# Nanobody mutations against deoxyhypusine hydroxylase

Target, deoxyhypusine hydroxylase: MFALRNLGDEEAVLALGDGLQCSSALFRHEIGYVLGQMQHPAAVPALRAALECSGESPMVRHEAAEALGSIGKEECLAVLQQFRGDGERVVKESCEVALDMLEYENSGQFQYADELVRLQG

Starting nanobody (numbered sequentially): QVKLQESGGGLVQPGESLTLSCAVSVRSIHFILMGWYRQAPGKQREMVASIFSGGVIDYLDSVKGRFTVSRDNTKNTVKLQMNSLKPEDTAIYYCNAFSFSGKRLLLYWGQGTQVTVSS

The predicted pose of the binder on its target:
């Protein structure tokens, strides 16, 4: 039997993303935070599923939205747009911030994206 | 080279207890998350218990109240106290750990230790 000791980014990210299925909302929030720090595209399906789940804790959903904004793929933009009008205030606001960051990065007009990331961390 | 080594597995009777321990070969690495997974014959590997370096914990529903995970961040060890063992807990138990190396996320697995609960 082989034990994988040093997995590459994708396998590790997918394994960490499985933590979004855990029962503790606080644990799921921590997973979302770490995935956002990672900024790896392999996390997008799990983060999207968390944001799309209306039964999920708003704490987890807003973290997923922020993580999706940090990853910044085109797929992230579509789901963030869908949820910018969400009934949960923290989810709505996280989607709005994430979309503003994505618009800024795509426009090339402003170099203070690092400052926003630092303040949010 | 980072190596994870499980110990404490064995054969026990239903209702008995075991303590699994996982030692890591290096202390200089900060592990953001450590945990225990298990795989029974013919089944997929499943998370049993996981613990962040900050103490946030989750458990598989079927082991809550019976199993307790703990870690020692200075020694980079993680332990699983398994009480009230049932035949359904029979599996190979693996420890794992996650660390950052720069922006890369690395995942390490132990080689596993057998736990057998006779009927």
């Amino acid at each position: 039997m082989f034990a994988l000791r040093n997995l590459g980014d994708e396998e590790a990210v997918l394994a960490l993303g499985d933590g979004l299925q855990c029962s503790s909302a606080l644990f799921r929030h921590e997973i979302g935070y770490v995935l956002g720090q990672m900024q790896h595209p392999a996390a997008v399906p799990a983060l999207r599923a968390a944001l799309e789940c209306s039964g999920e804790s708003p704490m987890v959903r807003h973290e997923a939205a922020e993580a999706l904004g940090s990853i910044g793929k085109e797929e992230c933009l579509a789901v963030l747009q869908q949820f910018r009008g969400d009934g949960e205030r923290v989810v709505k606001e996280s989607c709005e911030v994430a979309l503003d960051m994505l618009e800024y990065e795509n426009s090339g007009q402003f170099q203070y994206a690092d400052e926003l990331v630092r303040l949010q961390g | 080279q980072v190596k994870l080594q499980e110990s404490g597995g064995g054969l026990v009777q239903p209702g008995e207890s075991l303590t699994l321990s996982c030692a890591v070969s290096v202390r200089s690495i900060h592990f953001i998350l450590m945990g225990w997974y298990r795989q029974a014959p013919g089944k997929q590997r499943e998370m049993v218990a996981s613990i962040f370096s900050g103490g946030v914990i989750d458990y598989l529903d079927s082991v809550k109240g019976r199993f307790t995970v703990s870690r020692d961040n200075t020694k980079n060890t993680v332990k699983l106290q398994m009480n009230s063992l049932k035949p359904e807990d029979t599996a190979i138990y693996y420890c794992n750990a996650f660390s950052f190396s720069g922006k890369r996320l690395l995942l390490y697995w132990g080689q596993g230790t057998q736990v057998t609960v006779s009927s």

All structures and outcomes here come from computational prediction, and real binding may differ.

## Phe52Val

Problem: The reference, meaning the best design so far, is initially the starting nanobody. How does its CDR2 mutation Phe52Val compare?

Solution: The candidate ranks far worse. Phe52 lies against target Phe27, Glu30 and Ile31, whereas valine yields no reliable complex. The small side chain probably leaves this largely nonpolar patch uncovered.

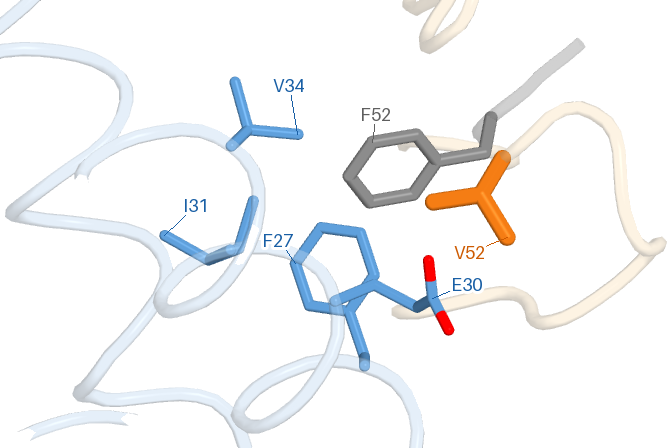
Phe52Val, with the old side chain in gray, the new in orange, and target Phe27, Glu30, Ile31 and Val34 in blue. Only one of the repeated predictions is pictured each time, with dashes for its possible hydrogen bonds; the discussion ignores those that don't recur across predictions.

## Val56Asn/Leu106Arg

Problem: What follows from pairing Val56Asn in CDR2 with Leu106Arg in CDR3?

Solution: Predicted binding is greatly reduced. Val56 rests on target Leu26, Phe27 and Glu30, while Leu106 only grazes target Ala12. The candidate has no dependable pose. Polar asparagine may suit its patch poorly, but either mutation could be responsible.

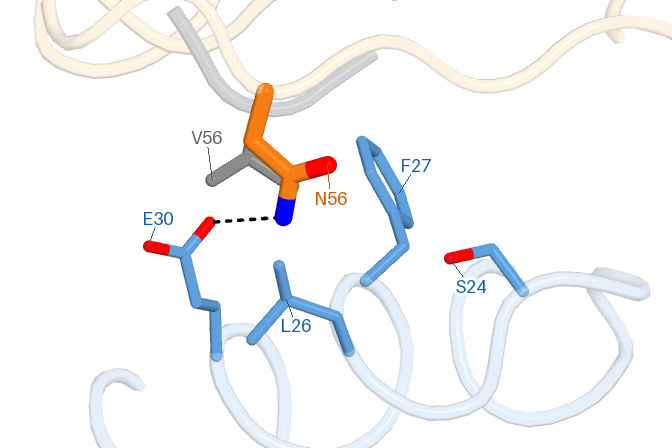
Val56Asn beside target Ser24, Leu26, Phe27 and Glu30.

## Phe52Met

Problem: How does Phe52Met fare?

Solution: It is predicted to be very harmful, leaving the binding pose uncertain. Methionine is hydrophobic but flexible, so the surface around target Phe27 and Ile31 may need a flat, rigid ring.

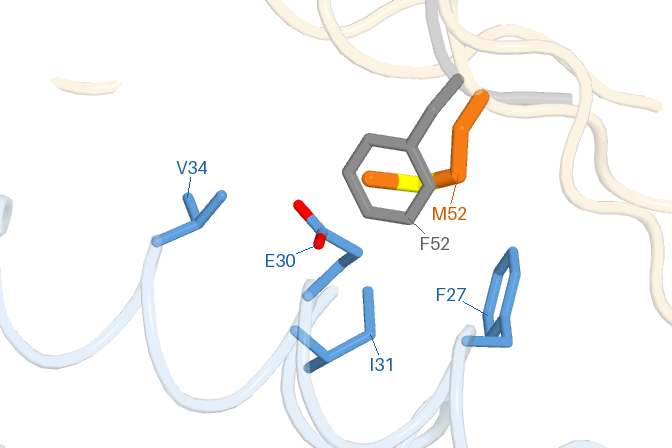
Phe52Met with target Phe27, Glu30, Ile31 and Val34.

## Phe100Tyr/Ser101Glu

Problem: What do Phe100Tyr and Ser101Glu do together in CDR3?

Solution: They are predicted to strengthen binding, and the candidate becomes the reference. Phe100 touches target Val34 and Met38. Tyrosine keeps Met38, gives up Val34 and hydrogen-bonds to the backbone of target Gln37. Neither residue at 101 makes a lasting contact. The new bond may help, though the pair's effects cannot be separated.

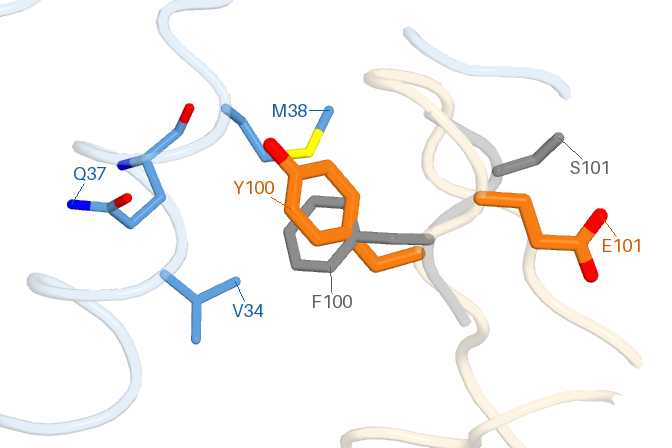
Phe100Tyr/Ser101Glu near target Val34, Gln37 and Met38.

## Leu107Val

Problem: How does Leu107Val in CDR3 affect the ranking?

Solution: The candidate ranks much worse. Leu107 forms a backbone-to-backbone hydrogen bond with target Leu7 and nestles against that residue and Ala12. With valine, no trustworthy pose emerges, perhaps because the shorter side chain cannot fill the space.

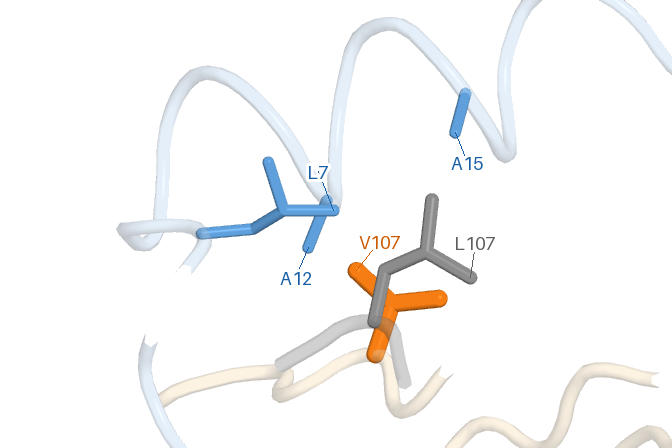
Leu107Val beside target Leu7, Ala12 and Ala15.

## Leu106Gly

Problem: What happens when Leu106Gly removes a CDR3 side chain?

Solution: Predicted binding is improved, making this the new reference. Leucine only brushes target Leu7 and Ala12, and glycine still brushes Ala12. These contacts do not explain the gain, though glycine's backbone freedom might help neighboring residues settle.

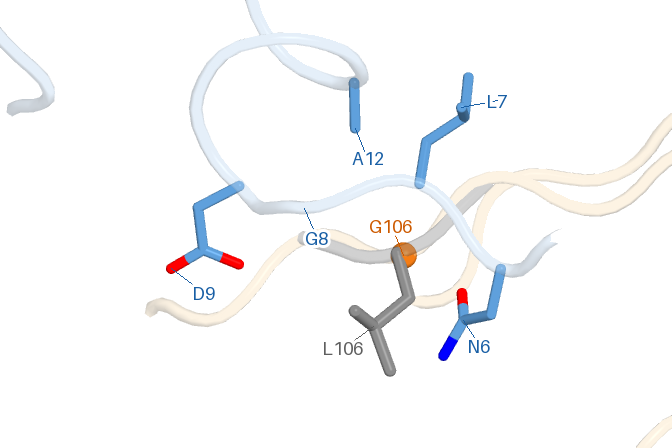
Leu106Gly with target Asn6, Leu7, Gly8, Asp9 and Ala12.

## Leu107Ala

Problem: What is the effect of Leu107Ala?

Solution: It is predicted to weaken binding sharply. Alanine retains the backbone bond to target Leu7 and still touches Leu7 and Ala12, so no lost partner accounts for the drop. Together with the valine result, this suggests that leucine's bulk matters.

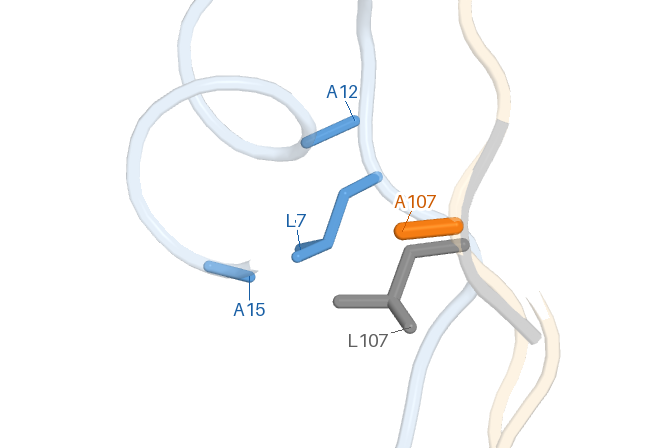
Leu107Ala beside target Leu7, Ala12 and Ala15.

## Tyr100Glu

Problem: How does Tyr100Glu compare with the reference?

Solution: It is predicted to be helpful and is carried forward. In the reference, Tyr100 hydrogen-bonds to the backbone of target Gln37 and Met38. Glutamate keeps only the packing against Met38, and binder Arg104 also loses its salt bridge to target Asp9. The gain is unexplained by these contacts, but neither the ring nor the lost bonds appear essential.

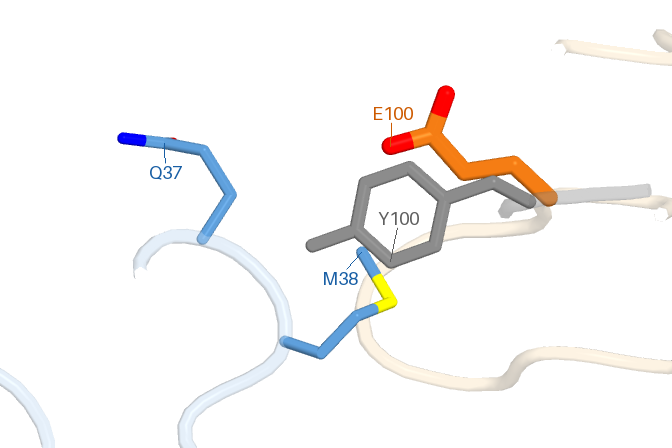
Tyr100Glu near target Gln37 and Met38.

## Tyr59Ala/Leu105Glu

Problem: What comes of Tyr59Ala in CDR2 plus Leu105Glu in CDR3?

Solution: The candidate is predicted to bind far worse. Tyr59 hardly reaches target Ser23, but Leu105 sits among target Ala12, Val13, Leu16 and Met38, with its backbone hydrogen-bonded to Asp9. No convincing complex is found after the mutations. Burying a charge there is plausibly costly, although losing Tyr59 may contribute.

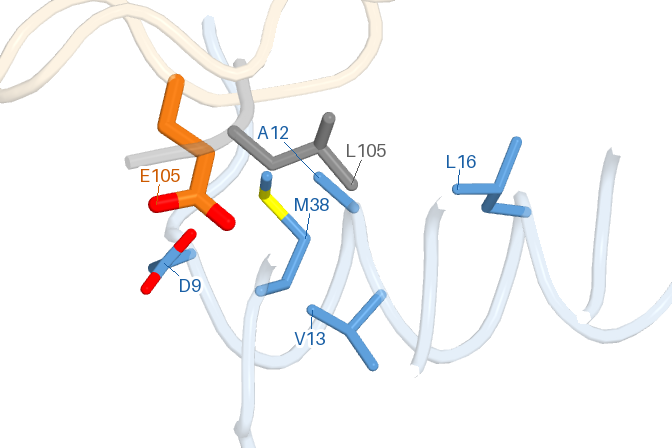
Leu105Glu, laid onto the reference pose, with target Asp9, Ala12, Val13, Leu16 and Met38.

## Ile32Leu/Leu105Asn

Problem: How do Ile32Leu in CDR1 and Leu105Asn fare together?

Solution: They are predicted to be very harmful. Ile32 contacts target Val34 and Leu105 occupies its nonpolar pocket, but the candidate cannot be placed with confidence. A polar amide in that pocket is the likelier cause, though it is not tested alone.

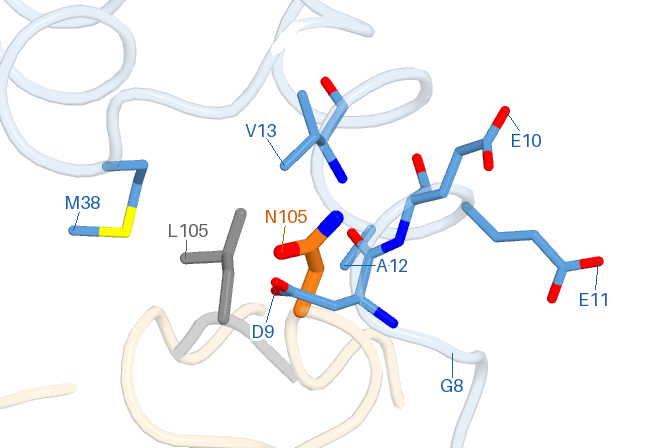
Leu105Asn, laid onto the reference pose, with target Gly8 through Val13 and Met38.

## Ile32Pro

Problem: What does Ile32Pro do?

Solution: Predicted binding is essentially unchanged, so the reference stays. Isoleucine leans on target Val34, while proline has no consistent partner, suggesting that this contact is dispensable.

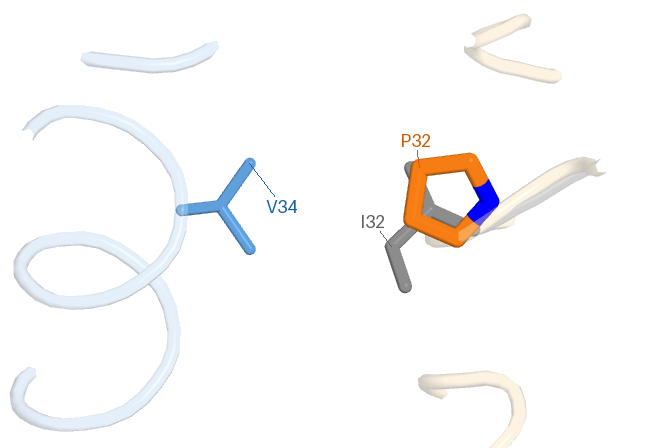
Ile32Pro near target Val34.

## Leu33Ser

Problem: Where does the CDR1 mutation Leu33Ser rank?

Solution: It ranks far worse. Leu33 presses against target Phe27, and serine leaves the pose unresolved. A small polar group probably cannot replace leucine's hydrophobic cover of the ring.

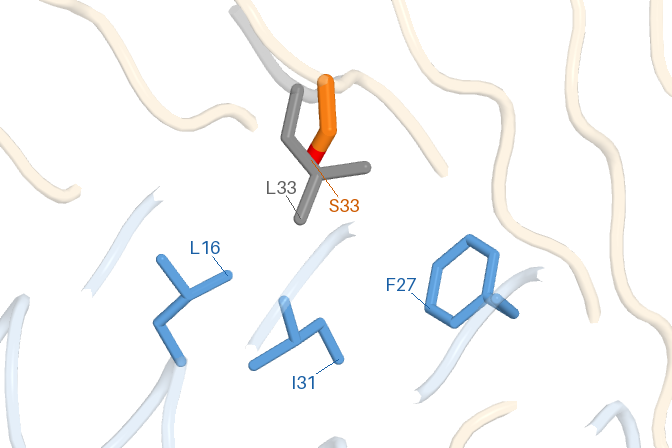
Leu33Ser with target Leu16, Phe27 and Ile31.

## Phe52Val/Lys103Met

Problem: What happens when Phe52Val is joined by Lys103Met in CDR3?

Solution: Predicted binding is strongly reduced, with no reliable pose. Phe52 covers target Phe27, Glu30 and Ile31, and Lys103 hydrogen-bonds to target Gln39 and the Gln37 backbone. Methionine lacks lysine's amino group, but Phe52Val alone already ranks far worse, so the effect of Lys103Met remains unknown.

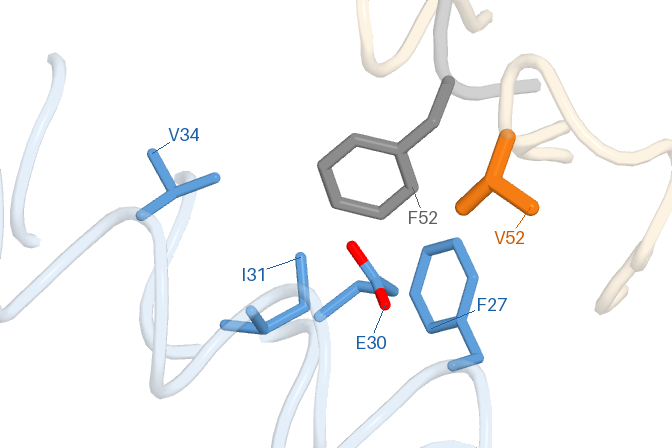
Phe52Val with target Phe27, Glu30, Ile31 and Val34.

## Phe52Tyr

Problem: How does adding a hydroxyl through Phe52Tyr affect the design?

Solution: The candidate is predicted to bind much worse, and its placement is uncertain. A ring alone therefore seems insufficient against target Phe27, Glu30 and Ile31. The hydroxyl may crowd the site or be buried without a partner.

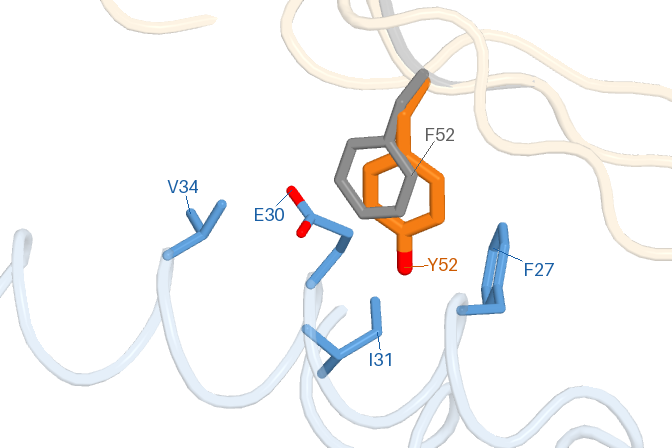
Phe52Tyr, laid onto the reference pose, with target Phe27, Glu30, Ile31 and Val34.

## Ser50Tyr

Problem: What results from Ser50Tyr in CDR2?

Solution: It is predicted to weaken binding greatly. Ser50 already touches target Phe27, and tyrosine gives no credible complex. There is probably too little room for another ring.

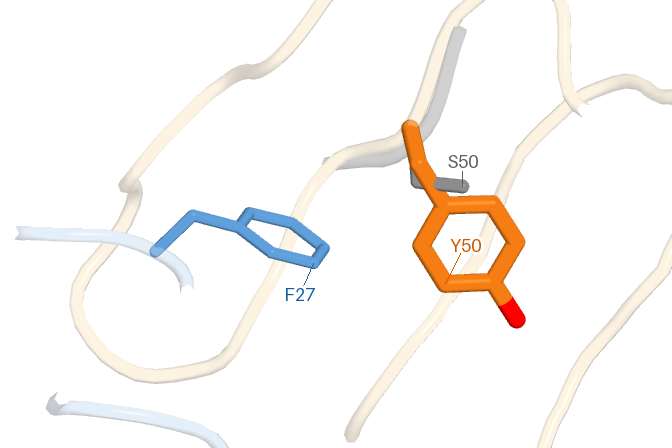
Ser50Tyr, laid onto the reference pose, beside target Phe27.

## Leu105Val

Problem: How does Leu105Val compare?

Solution: It is predicted to be harmless, ranking about level, and the reference is kept. Valine still touches target Ala12 and Met38 but loses Val13, Leu16 and the backbone bond to Asp9. Binder Lys103 now lies against target Met38, and binder Arg104 regains its salt bridge to Asp9, which may compensate.

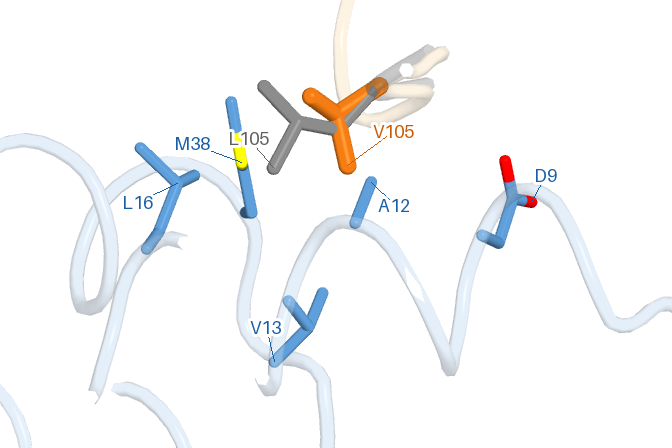
Leu105Val with target Asp9, Ala12, Val13, Leu16 and Met38.

## The final design

The best design carries Phe100Glu/Ser101Glu/Leu106Gly. It ranks far better than the start and has a confidently predicted interface.

Final sequence: QVKLQESGGGLVQPGESLTLSCAVSVRSIHFILMGWYRQAPGKQREMVASIFSGGVIDYLDSVKGRFTVSRDNTKNTVKLQMNSLKPEDTAIYYCNAFSEEGKRLGLYWGQGTQVTVSS

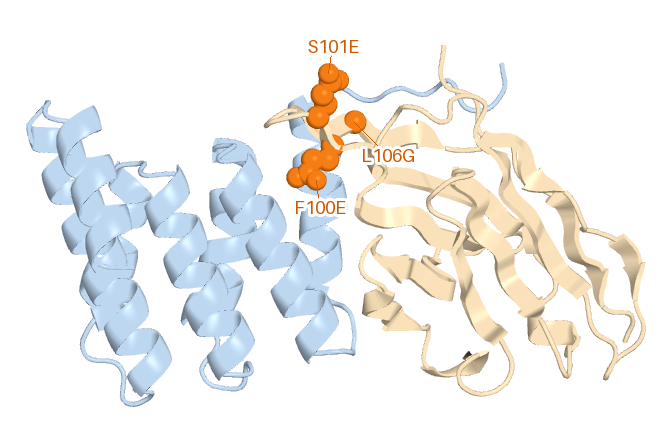
The final complex, with the target pale blue, the binder pale orange and side chains that differ from the start as orange spheres.

## What this target wants

The predictions favor a close, mostly hydrophobic fit around target Phe27: phenylalanine at binder position 52, leucine at 33 and a small residue such as serine at 50. Val56 lines the same patch, though its role is not isolated.

In CDR3, they favor leucine at 107, against target Leu7 and Ala12, and a nonpolar leucine or valine at 105, against Ala12 and Met38. Glutamate is preferred to tyrosine at 100 and glycine to leucine at 106, for reasons the contacts leave open.

Binder Asp58 and Lys64 hydrogen-bond to target Ser23, binder Lys103 bonds to target Gln37 and Gln39, and binder Phe98 covers target Ala15 and Leu16, but none is mutated alone. The contact made by binder Ile32 appears optional.

The predictions argue against replacing binder Phe52, shrinking Leu33 or Leu107, putting a bulky ring at 50 and, less certainly, placing a polar or charged side chain at 105.